# Reshaping an antibody against a GIY-YIG nuclease family protein

The surface this antibody came to cover, on a bacterial GIY-YIG nuclease family protein, was built mostly from beta strands, with a short loop and the edges of helices alongside. It offered a mix of aromatic, aliphatic, polar and charged side chains. All the structures and binding outcomes described here came from computation, and none was measured in an experiment.

The target sequence: MSTQVKIGDRTFSCVKLSEANFKDIAAVYVILCVEKGGSWTVLDVGQSGEVGTRINSHDRQSCWESNCTNKNIWVCVYPMPSSQYSKDDRTQFESFLRKKYNPPCGER

The starting antibody Fv: VH: EVQLVESGGGLVQPGGSLRLSCATSGYTYRLNSMHWVRQAPGKGLEWVASIDLVYGEINYNQRFKGRFTISLDKSKRTAYLQMNSLRAEDTAVYYCASNAKDGLDYWGQGTLVTVSS VL: DIQMTQSPSSLSASVGDRVTITCRASQSVIKFGENFLHWYQQKPGKAPKVLISYASSLQSGVPSRFSGSGSGTDFTLTISSLQPEDFATYYCQHFGISTYTFGQGTKVEIK

Predicted complex (target, then binder):
């Protein structure tokens, strides 16, 4: 079940990590730890030309889980299709979000 | 045992300004946000503004756009509501409240603002 | 912005009566798989307090005669056997991510 969340003044579509089934589209993604009250913290930010494949990777999931003790992890996606955005545009937006939220997981 | 104490209410003329304060005390492991909620005499509760305590995100009830400003001084553990261009219909008790787990878990006792000539 | 409409605006009932208060949201209040709707009780001269969180979770210390039900847009607060201390005004609230709208309130008076 998806939820719309405003992150960095843009609307992201979010689903629980265990229920994620994104198409491989070009996008920026944000990984949230969600508390019962609906407040959230940012665990990670990334970008990919194939976001579905990227999210199914296990590389960073152990970091997400160790930084979210309640294990309520959500994946948020903001599509940036190549017909409208370059990889540089995605990278700039990713960088902006990393500076704003200072996530504990992920490297550039 | 979180305590919230509002101050700064009083009588002000239309068009005037007033700054309300909400001091917090006690152990506050996980306050997620601070809110201002008002209640005009004999009327219902009206949410005014909030500030998120993790990232500092601010949200306003659109009815007060441009007239009211919420802010936070973390060093004093105090939230503020700056109210400008006050009108008679802004006369109300102003509560501060905070979210920890289940809605607005903690409330102050309120401070009265009266806008009258 | 989401709008919250309570019904009735006021009611008068006797001790022991079953009381039902409804709350309708203009949009679904479901976020992150939960109903972000809370019920508050406010007695005269006092700050409000949370009675029921997430549509149906009774807060600690709240009598079991209070219950909440509903999902999405339509919600109900029920008092199964009204007591004299239940004279108060009741509010629903959408506790959203960027807006936190209250219903207009329901005043419950004891006959």
């Amino acid at each position: 079940m998806s939820t719309q969340v405003k992150i960095g003044d843009r609307t992201f579509s979010c689903v629980k990590l265990s229920e994620a089934n994104f198409k491989d589209i070009a996008a920026v993604y944000v990984i949230l730890c969600v508390e019962k009250g609906g407040s959230w913290t940012v665990l990670d930010v990334g970008q990919s030309g194939e976001v579905g494949t990227r999210i199914n990777s296990h590389d960073r999931q152990s970091c997400w889980e160790s930084n979210c003790t309640n294990k309520n992890i959500w994946v948020c996606v903001y599509p940036m299709p190549s017909s409208q955005y370059s990889k540089d545009d995605r990278t700039q937006f990713e960088s902006f979000l990393r500076k704003k939220y200072n996530p504990p997981c992920g490297e550039r | 045992e979180v305590q919230l104490v509002e101050s700064g209410g009083g009588l002000v003329q239309p068009g005037g300004s007033l700054r309300l304060s909400c001091a917090t005390s006690g152990y506050t492991y996980r306050l997620n946000s601070m809110h201002w909620v008002r209640q005009a005499p004999g009327k219902g509760l009206e949410w005014v503004a909030s500030i998120d305590l993790v990232y500092g995100e601010i949200n306003y009830n659109q009815r007060f756009k441009g007239r009211f400003t919420i802010s936070l001084d973390k060093s004093k553990r105090t939230a503020y509501l700056q109210m400008n261009s006050l009108r008679a219909e802004d006369t109300a008790v102003y509560y501060c409240a905070s979210n920890a787990k289940d809605g607005l878990d903690y409330w102050g006792q309120g401070t009265l603002v009266t806008v009258s000539s | 912005d989401i709008q919250m409409t309570q019904s009735p605006s006021s009611l008068s009932a006797s001790v022991g009566d079953r009381v039902t208060i409804t709350c309708r949201a203009s949009q679904s209040v479901i976020k992150f798989g939960e109903n972000f709707l809370h019920w508050y009780q406010q007695k005269p001269g006092k700050a409000p307090k949370v009675l029921i969180s997430y549509a149906s979770s009774l807060q600690s210390g709240v009598p079991s005669r209070f219950s909440g039900s509903g999902s999405g847009t339509d919600f109900t607060l029920t008092i199964s056997s009204l007591q004299p201390e239940d004279f108060a005004t009741y509010y629903c609230q959408h506790f959203g991510i960027s807006t936190y709208t209250f219903g207009q309130g329901t005043k419950v008076e004891i006959k």

Antibody residues carry H: for the heavy chain or L: for the light chain, and target residues have no prefix. Numbering runs sequentially along each chain rather than following an antibody scheme. Each trial was made on the working design, the best one up to that point, and compared with it.

## Trial 1: H:K101S

H:K101S replaced a long, positive lysine in CDR-H3 with a small serine. The starting antibody had no reliable placement on the target, so the lysine's partners were unknown. The variant ranked lower and was dropped. It could not be placed either, leaving no contacts to explain the result.

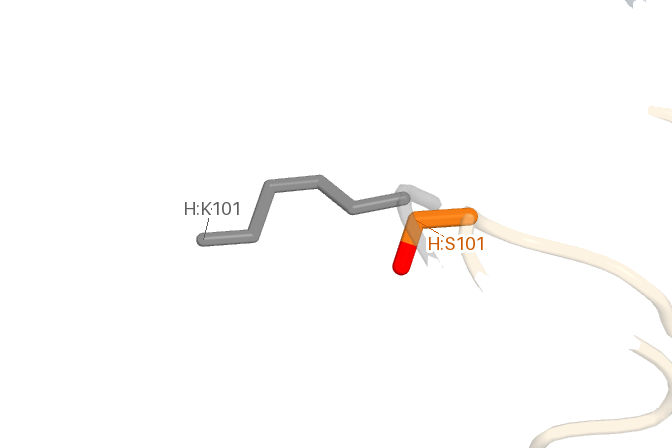
H:K101S is shown with the old side chain in gray and the new in orange, with no target residue (blue in other close-ups) near enough to draw. In every panel, a dashed line is a polar contact in that particular model; a bond that most other predictions lack is treated as absent in the text.

## Trial 2: H:E57S

In CDR-H2, H:E57S removed the negative charge of a glutamate with no known contacts. This ranked below the starting design. The binding position remained uncertain, and so did the reason.

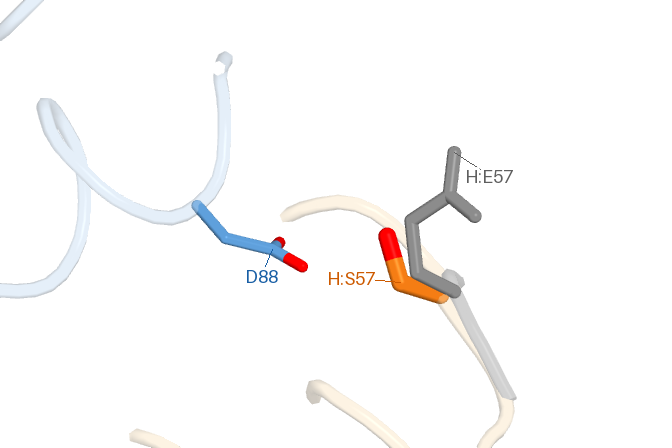
H:E57S appears near target D88, with the old binder laid onto the new pose.

## Trial 3: H:N32Q/L:K31S

This pair lengthened an amide side chain in CDR-H1 and swapped a CDR-L1 lysine for serine. Neither old residue had an identifiable partner. Together the substitutions ranked lower, and without a trustworthy complex, neither could be singled out.

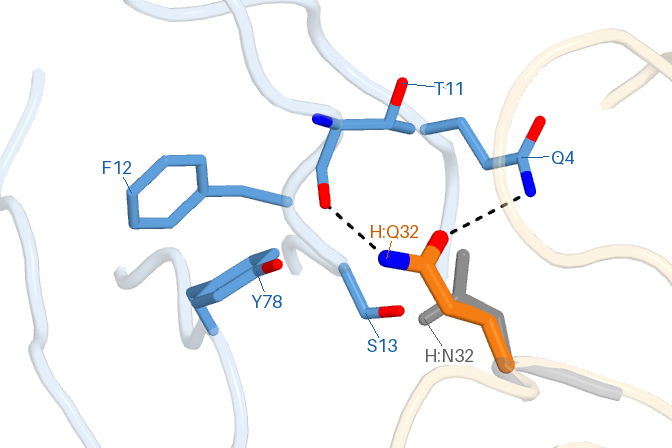
H:N32Q is drawn with target Q4, T11, F12, S13 and Y78, the old binder laid onto the new pose.

## Trial 4: L:F32L/L:Y54E

Two aromatic residues with unknown contacts changed together, to leucine in CDR-L1 and glutamate in CDR-L2. The result ranked lower, so the starting sequence remained the working design. Losing ring surface may have mattered, but there was no dependable pose to show it.

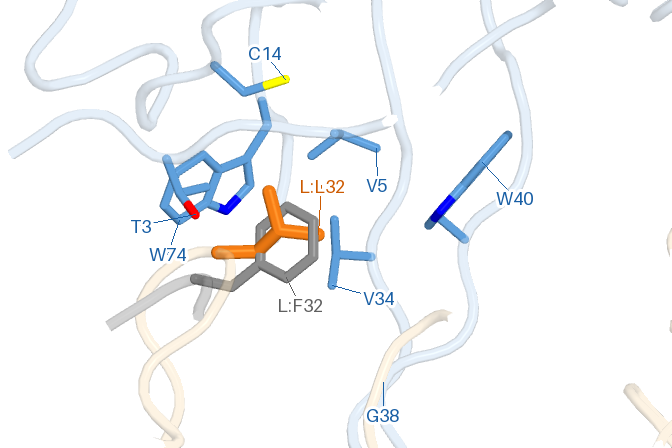
L:F32L is shown among target T3, V5, V34, W40 and W74.

## Trial 5: L:G33D

L:G33D put an aspartate in place of a CDR-L1 glycine whose surroundings were likewise unresolved. It ranked higher and became the working design, now with a credible position on the target.

L:D33 packed against W74 and hydrogen-bonded to the backbone of M1, although it also lay near the like charge of E19. The new contacts may have outweighed that repulsion. Replacing a flexible glycine could also have steadied the loop.

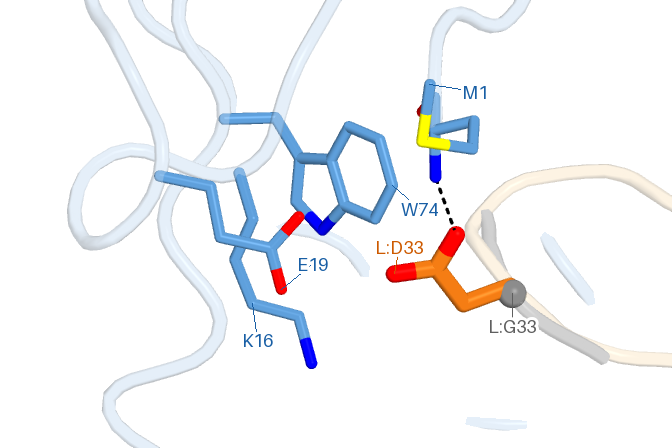
L:G33D is shown with target M1, K16, E19 and W74.

## Trial 6: L:F32Y

L:F32Y added a hydroxyl to the neighboring CDR-L1 ring. The phenylalanine nestled among T3, V5, V34, W40 and W74, and its backbone hydrogen-bonded to T3. The tyrosine variant ranked far lower and lost its defined pose. This largely hydrophobic pocket probably lacked either room for the hydroxyl or a partner to make up for burying it.

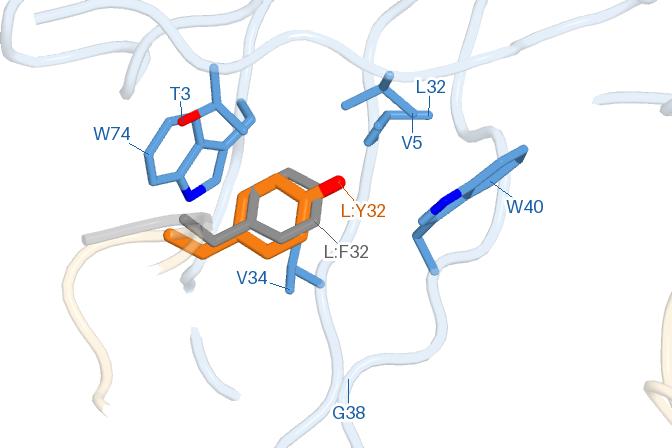
L:F32Y sits among target T3, V5, V34, W40 and W74.

## Trial 7: L:Y54K

The CDR-L2 tyrosine lay against K36 and G37 and hydrogen-bonded to the G37 backbone. L:Y54K exchanged it for a flexible, positive side chain. The design ranked far lower and could no longer be placed reliably. Loss of the ring's flat contact with the target loop was a plausible cause, perhaps compounded by repulsion from K36.

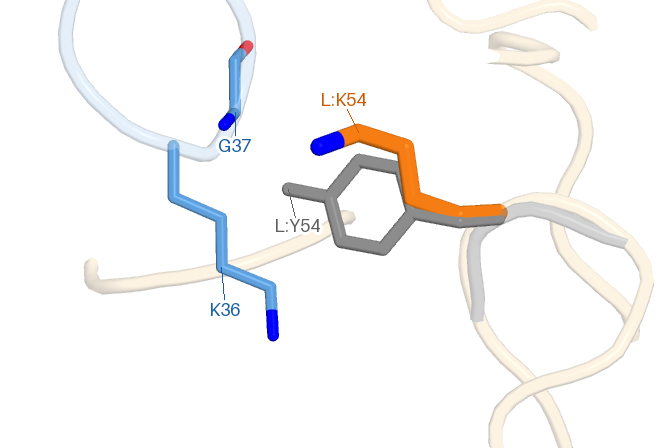
L:Y54K is laid onto the earlier pose beside target K36 and G37.

## Trial 8: L:F32L

L:F32L returned, this time alone, at the phenylalanine lodged among T3, V5, V34, W40 and W74. It ranked far below the working design, with no convincing pose. Leucine is hydrophobic but smaller and branched, so greasiness alone seemed insufficient. Taken with the tyrosine result, this suggested a pocket closely matched to a plain phenyl ring.

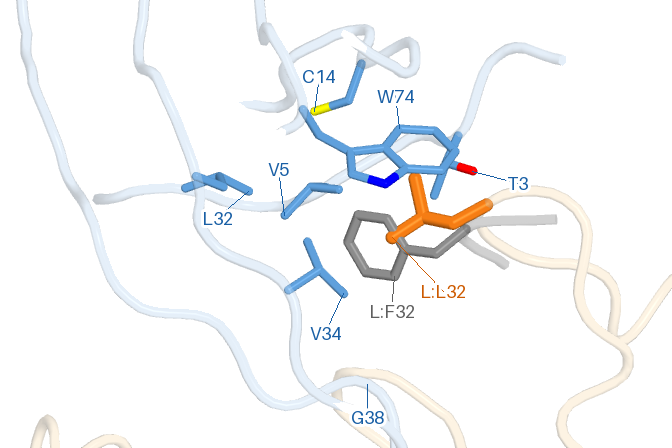
L:F32L is overlaid on the earlier pose with target T3, V5, V34 and W74.

## Trial 9: H:Y55R/H:D102W

Arginine replaced a CDR-H2 tyrosine that rested on W40, T41 and Y101 and hydrogen-bonded to the V42 backbone. Tryptophan replaced a CDR-H3 aspartate with no consistent target contact. The pair ranked far lower, and the placement became uncertain. The tyrosine had more contacts to lose, but the bulky tryptophan could also have interfered.

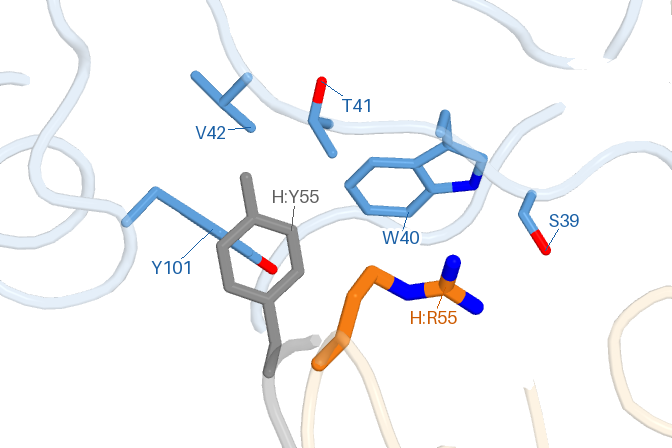
H:Y55R is shown with target S39, W40, T41, V42 and Y101.

## Trial 10: H:Y55M

H:Y55M changed only that tyrosine, putting methionine in its place beside W40, T41, V42 and Y101. This also ranked far lower and left no reliable pose. Methionine has neither a flat ring nor a hydroxyl, so the site probably depended on aromatic packing, the hydrogen bond to V42, or both.

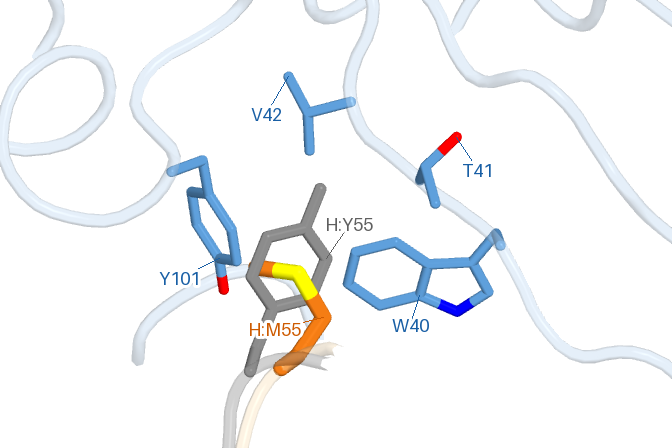
H:Y55M is laid onto the earlier pose against target W40, T41, V42 and Y101.

## Trial 11: H:N32K

In CDR-H1, H:N32K introduced lysine where asparagine had both touched and hydrogen-bonded to S39. The substitution ranked higher and joined L:G33D in the working design.

The lysine kept the packing against S39 but lost the hydrogen bond, so direct contacts did not explain the gain. Longer-range attraction to E35 was one possibility, though no salt bridge appeared.

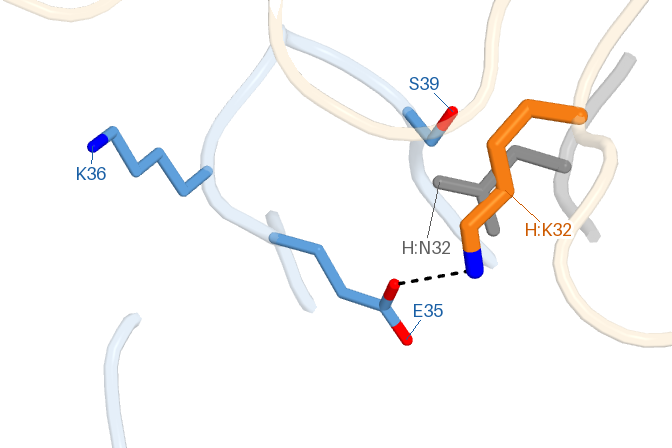
H:N32K is shown near target E35, K36 and S39.

## Trial 12: H:D102N

H:D102N neutralized the CDR-H3 aspartate, which at this stage only grazed K36. The ranking was essentially unchanged, and the aspartate stayed. Asparagine brushed K36 in the same way, suggesting that the charge contributed little in this design.

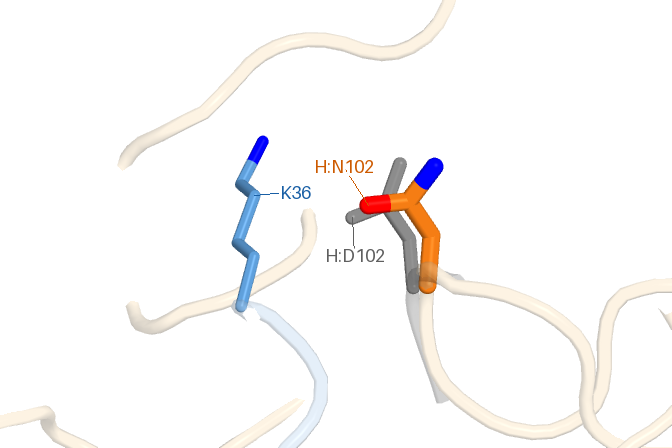
H:D102N is shown beside target K36.

## Trial 13: H:D102R/L:I97K

Two positive charges went in together. Arginine replaced the aspartate grazing K36, and lysine replaced a CDR-L3 isoleucine in faint contact with T3, Q4, V5 and W40. The combination ranked lower and was set aside.

L:K97 packed against W40 and L:F32 gained contact with the target's leucine L32, but H:R102 found no steady partner. A positive charge near K36, or one partly buried against W40, may have cost more than the added packing returned.

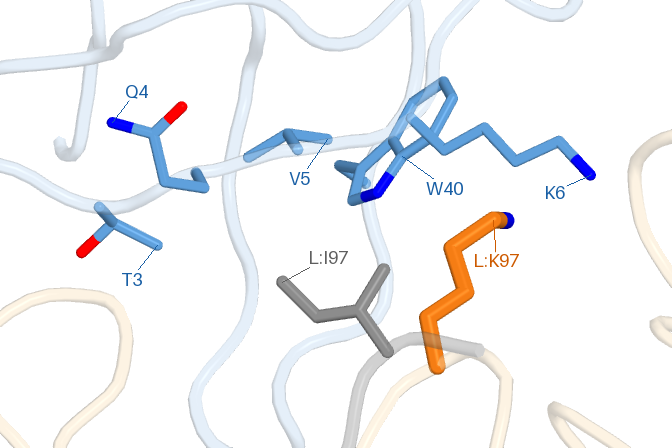
L:I97K is drawn with target T3, Q4, V5, K6 and W40.

## Trial 14: L:K31N/L:F36Y

Both substitutions fell in CDR-L1. The lysine leaning on T3 became asparagine, and the phenylalanine covering G37 and G38 became tyrosine. This variant ranked higher, and both changes were carried forward.

L:N31 still touched T3, and L:I97 now packed there too. L:Y36 kept the glycine contacts and added a hydrogen bond to the G38 backbone. Glycines leave their backbone accessible, which made that bond a plausible source of the gain, but neither substitution was tested alone.

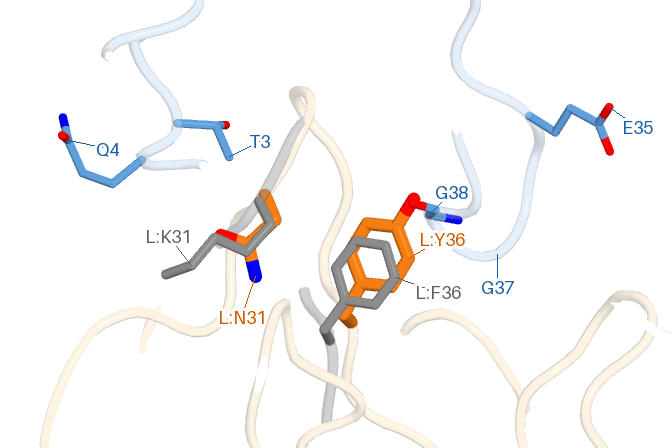
L:K31N/L:F36Y is shown with target T3, Q4, E35, G37 and G38.

## Trial 15: H:K101Q/L:F95Y

Glutamine replaced the CDR-H3 lysine that skimmed K36 and G37, while tyrosine replaced a CDR-L3 phenylalanine just within reach of G37. The pair ranked higher and entered the working design.

Both new residues made the same marginal contacts as before, leaving the improvement unexplained. Removing a positive charge near K36 might have helped. However, serine at H:101 had ranked lower in the starting design, and the tyrosine could equally have been responsible.

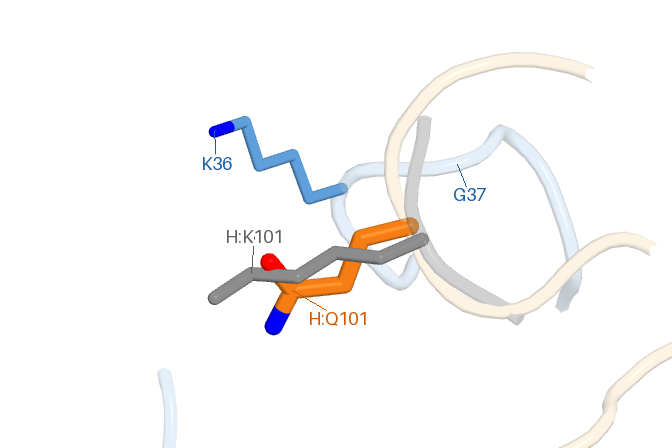
H:K101Q appears next to target K36 and G37.

## Trial 16: H:Y55H/L:F32E

Histidine took the place of the tyrosine contacting W40, T41, V42 and Y101. Glutamate replaced the phenylalanine surrounded by T3, V5, V34, W40 and W74. The variant ranked far lower, with no dependable placement. Burying a carboxylate in a hydrophobic pocket is usually costly, and histidine lacks tyrosine's reach, so either change or both could have been responsible.

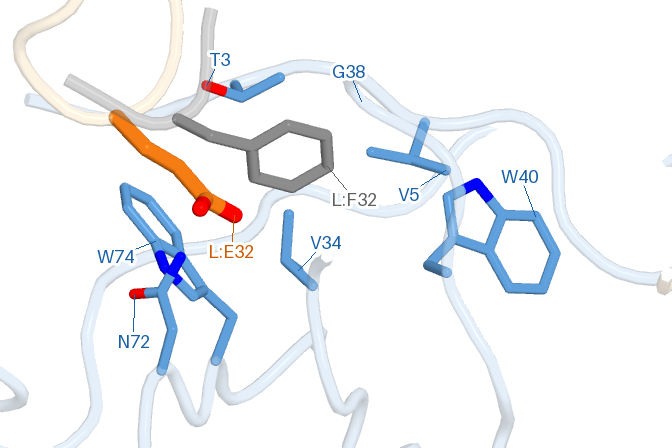
L:F32E is overlaid on the earlier pose among target T3, V5, V34, W40 and W74.

## Trial 17: H:N99R/L:Y36M

Arginine replaced a CDR-H3 asparagine that lightly touched G37. Methionine replaced the CDR-L1 tyrosine, which covered G37 and G38 and by now hydrogen-bonded to the backbones of K36 and G38. The pair ranked lower and was not kept.

H:R99 packed against G37 and formed hydrogen bonds to S39 and the K36 and G37 backbones. H:Y55 added packing on V42, as did L:F32 on target L32 and G38. However, L:M36 retained only the G37 contact, H:K32 left S39, and H:D102 lost a salt bridge it had formed with K36. These losses apparently outweighed the gains.

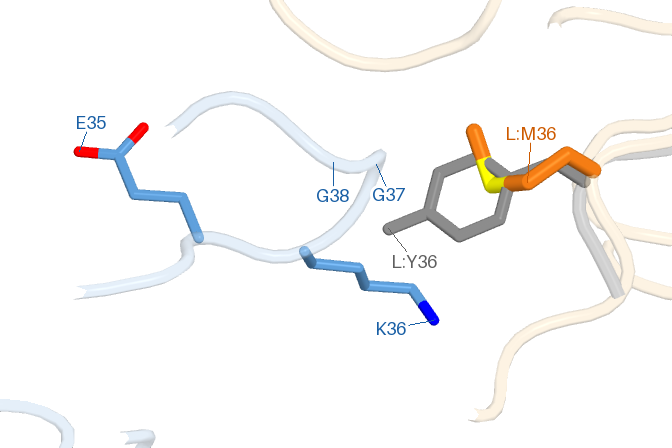
L:Y36M is shown with target E35, K36, G37 and G38.

## The resulting design

The best design was the one from trial 15, carrying H:N32K/H:K101Q and L:K31N/L:G33D/L:F36Y/L:F95Y. It ranked far higher than the start, and its interface was predicted with confidence.

Its sequence: VH: EVQLVESGGGLVQPGGSLRLSCATSGYTYRLKSMHWVRQAPGKGLEWVASIDLVYGEINYNQRFKGRFTISLDKSKRTAYLQMNSLRAEDTAVYYCASNAQDGLDYWGQGTLVTVSS VL: DIQMTQSPSSLSASVGDRVTITCRASQSVINFDENYLHWYQQKPGKAPKVLISYASSLQSGVPSRFSGSGSGTDFTLTISSLQPEDFATYYCQHYGISTYTFGQGTKVEIK

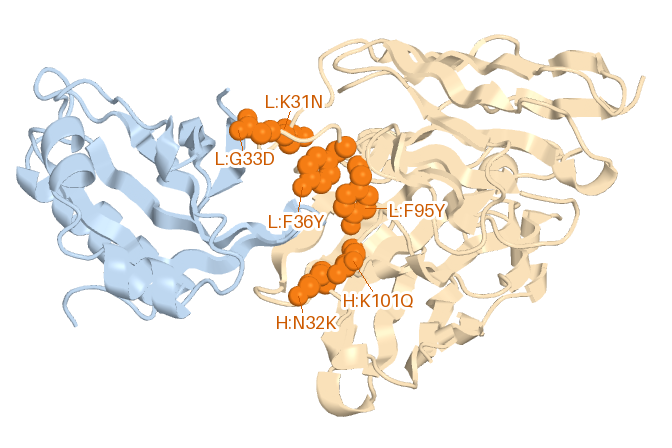
The whole final complex shows the target in pale blue and the binder in pale orange, with side chains that differ from the start as orange spheres.

## What this target wants from a binder

The predictions favored three aromatic anchors. L:32 called for phenylalanine in the pocket formed by T3, V5, V34, W40 and W74. H:55 called for tyrosine, packed against W40, T41 and Y101 and bonded to the V42 backbone. L:54 favored tyrosine lying against K36 and bonding to the backbone of that loop.

Around these anchors, the predictions favored side chains that could both pack and make polar contacts. Aspartate at L:33, against W74, and lysine at H:32, against S39, each helped as single substitutions. Tyrosine at L:36, bonded to the K36 and G38 backbones, and asparagine at L:31, on T3, were supported only as a pair. H:D102 ended in a salt bridge with K36, although neutralizing it earlier had made little difference.

The changes to avoid, by these predictions, were a polar or smaller side chain in the phenylalanine pocket and flexible chains in place of the interface tyrosines. New contacts elsewhere were no guarantee of a higher rank, and every favored design kept all three aromatic anchors intact.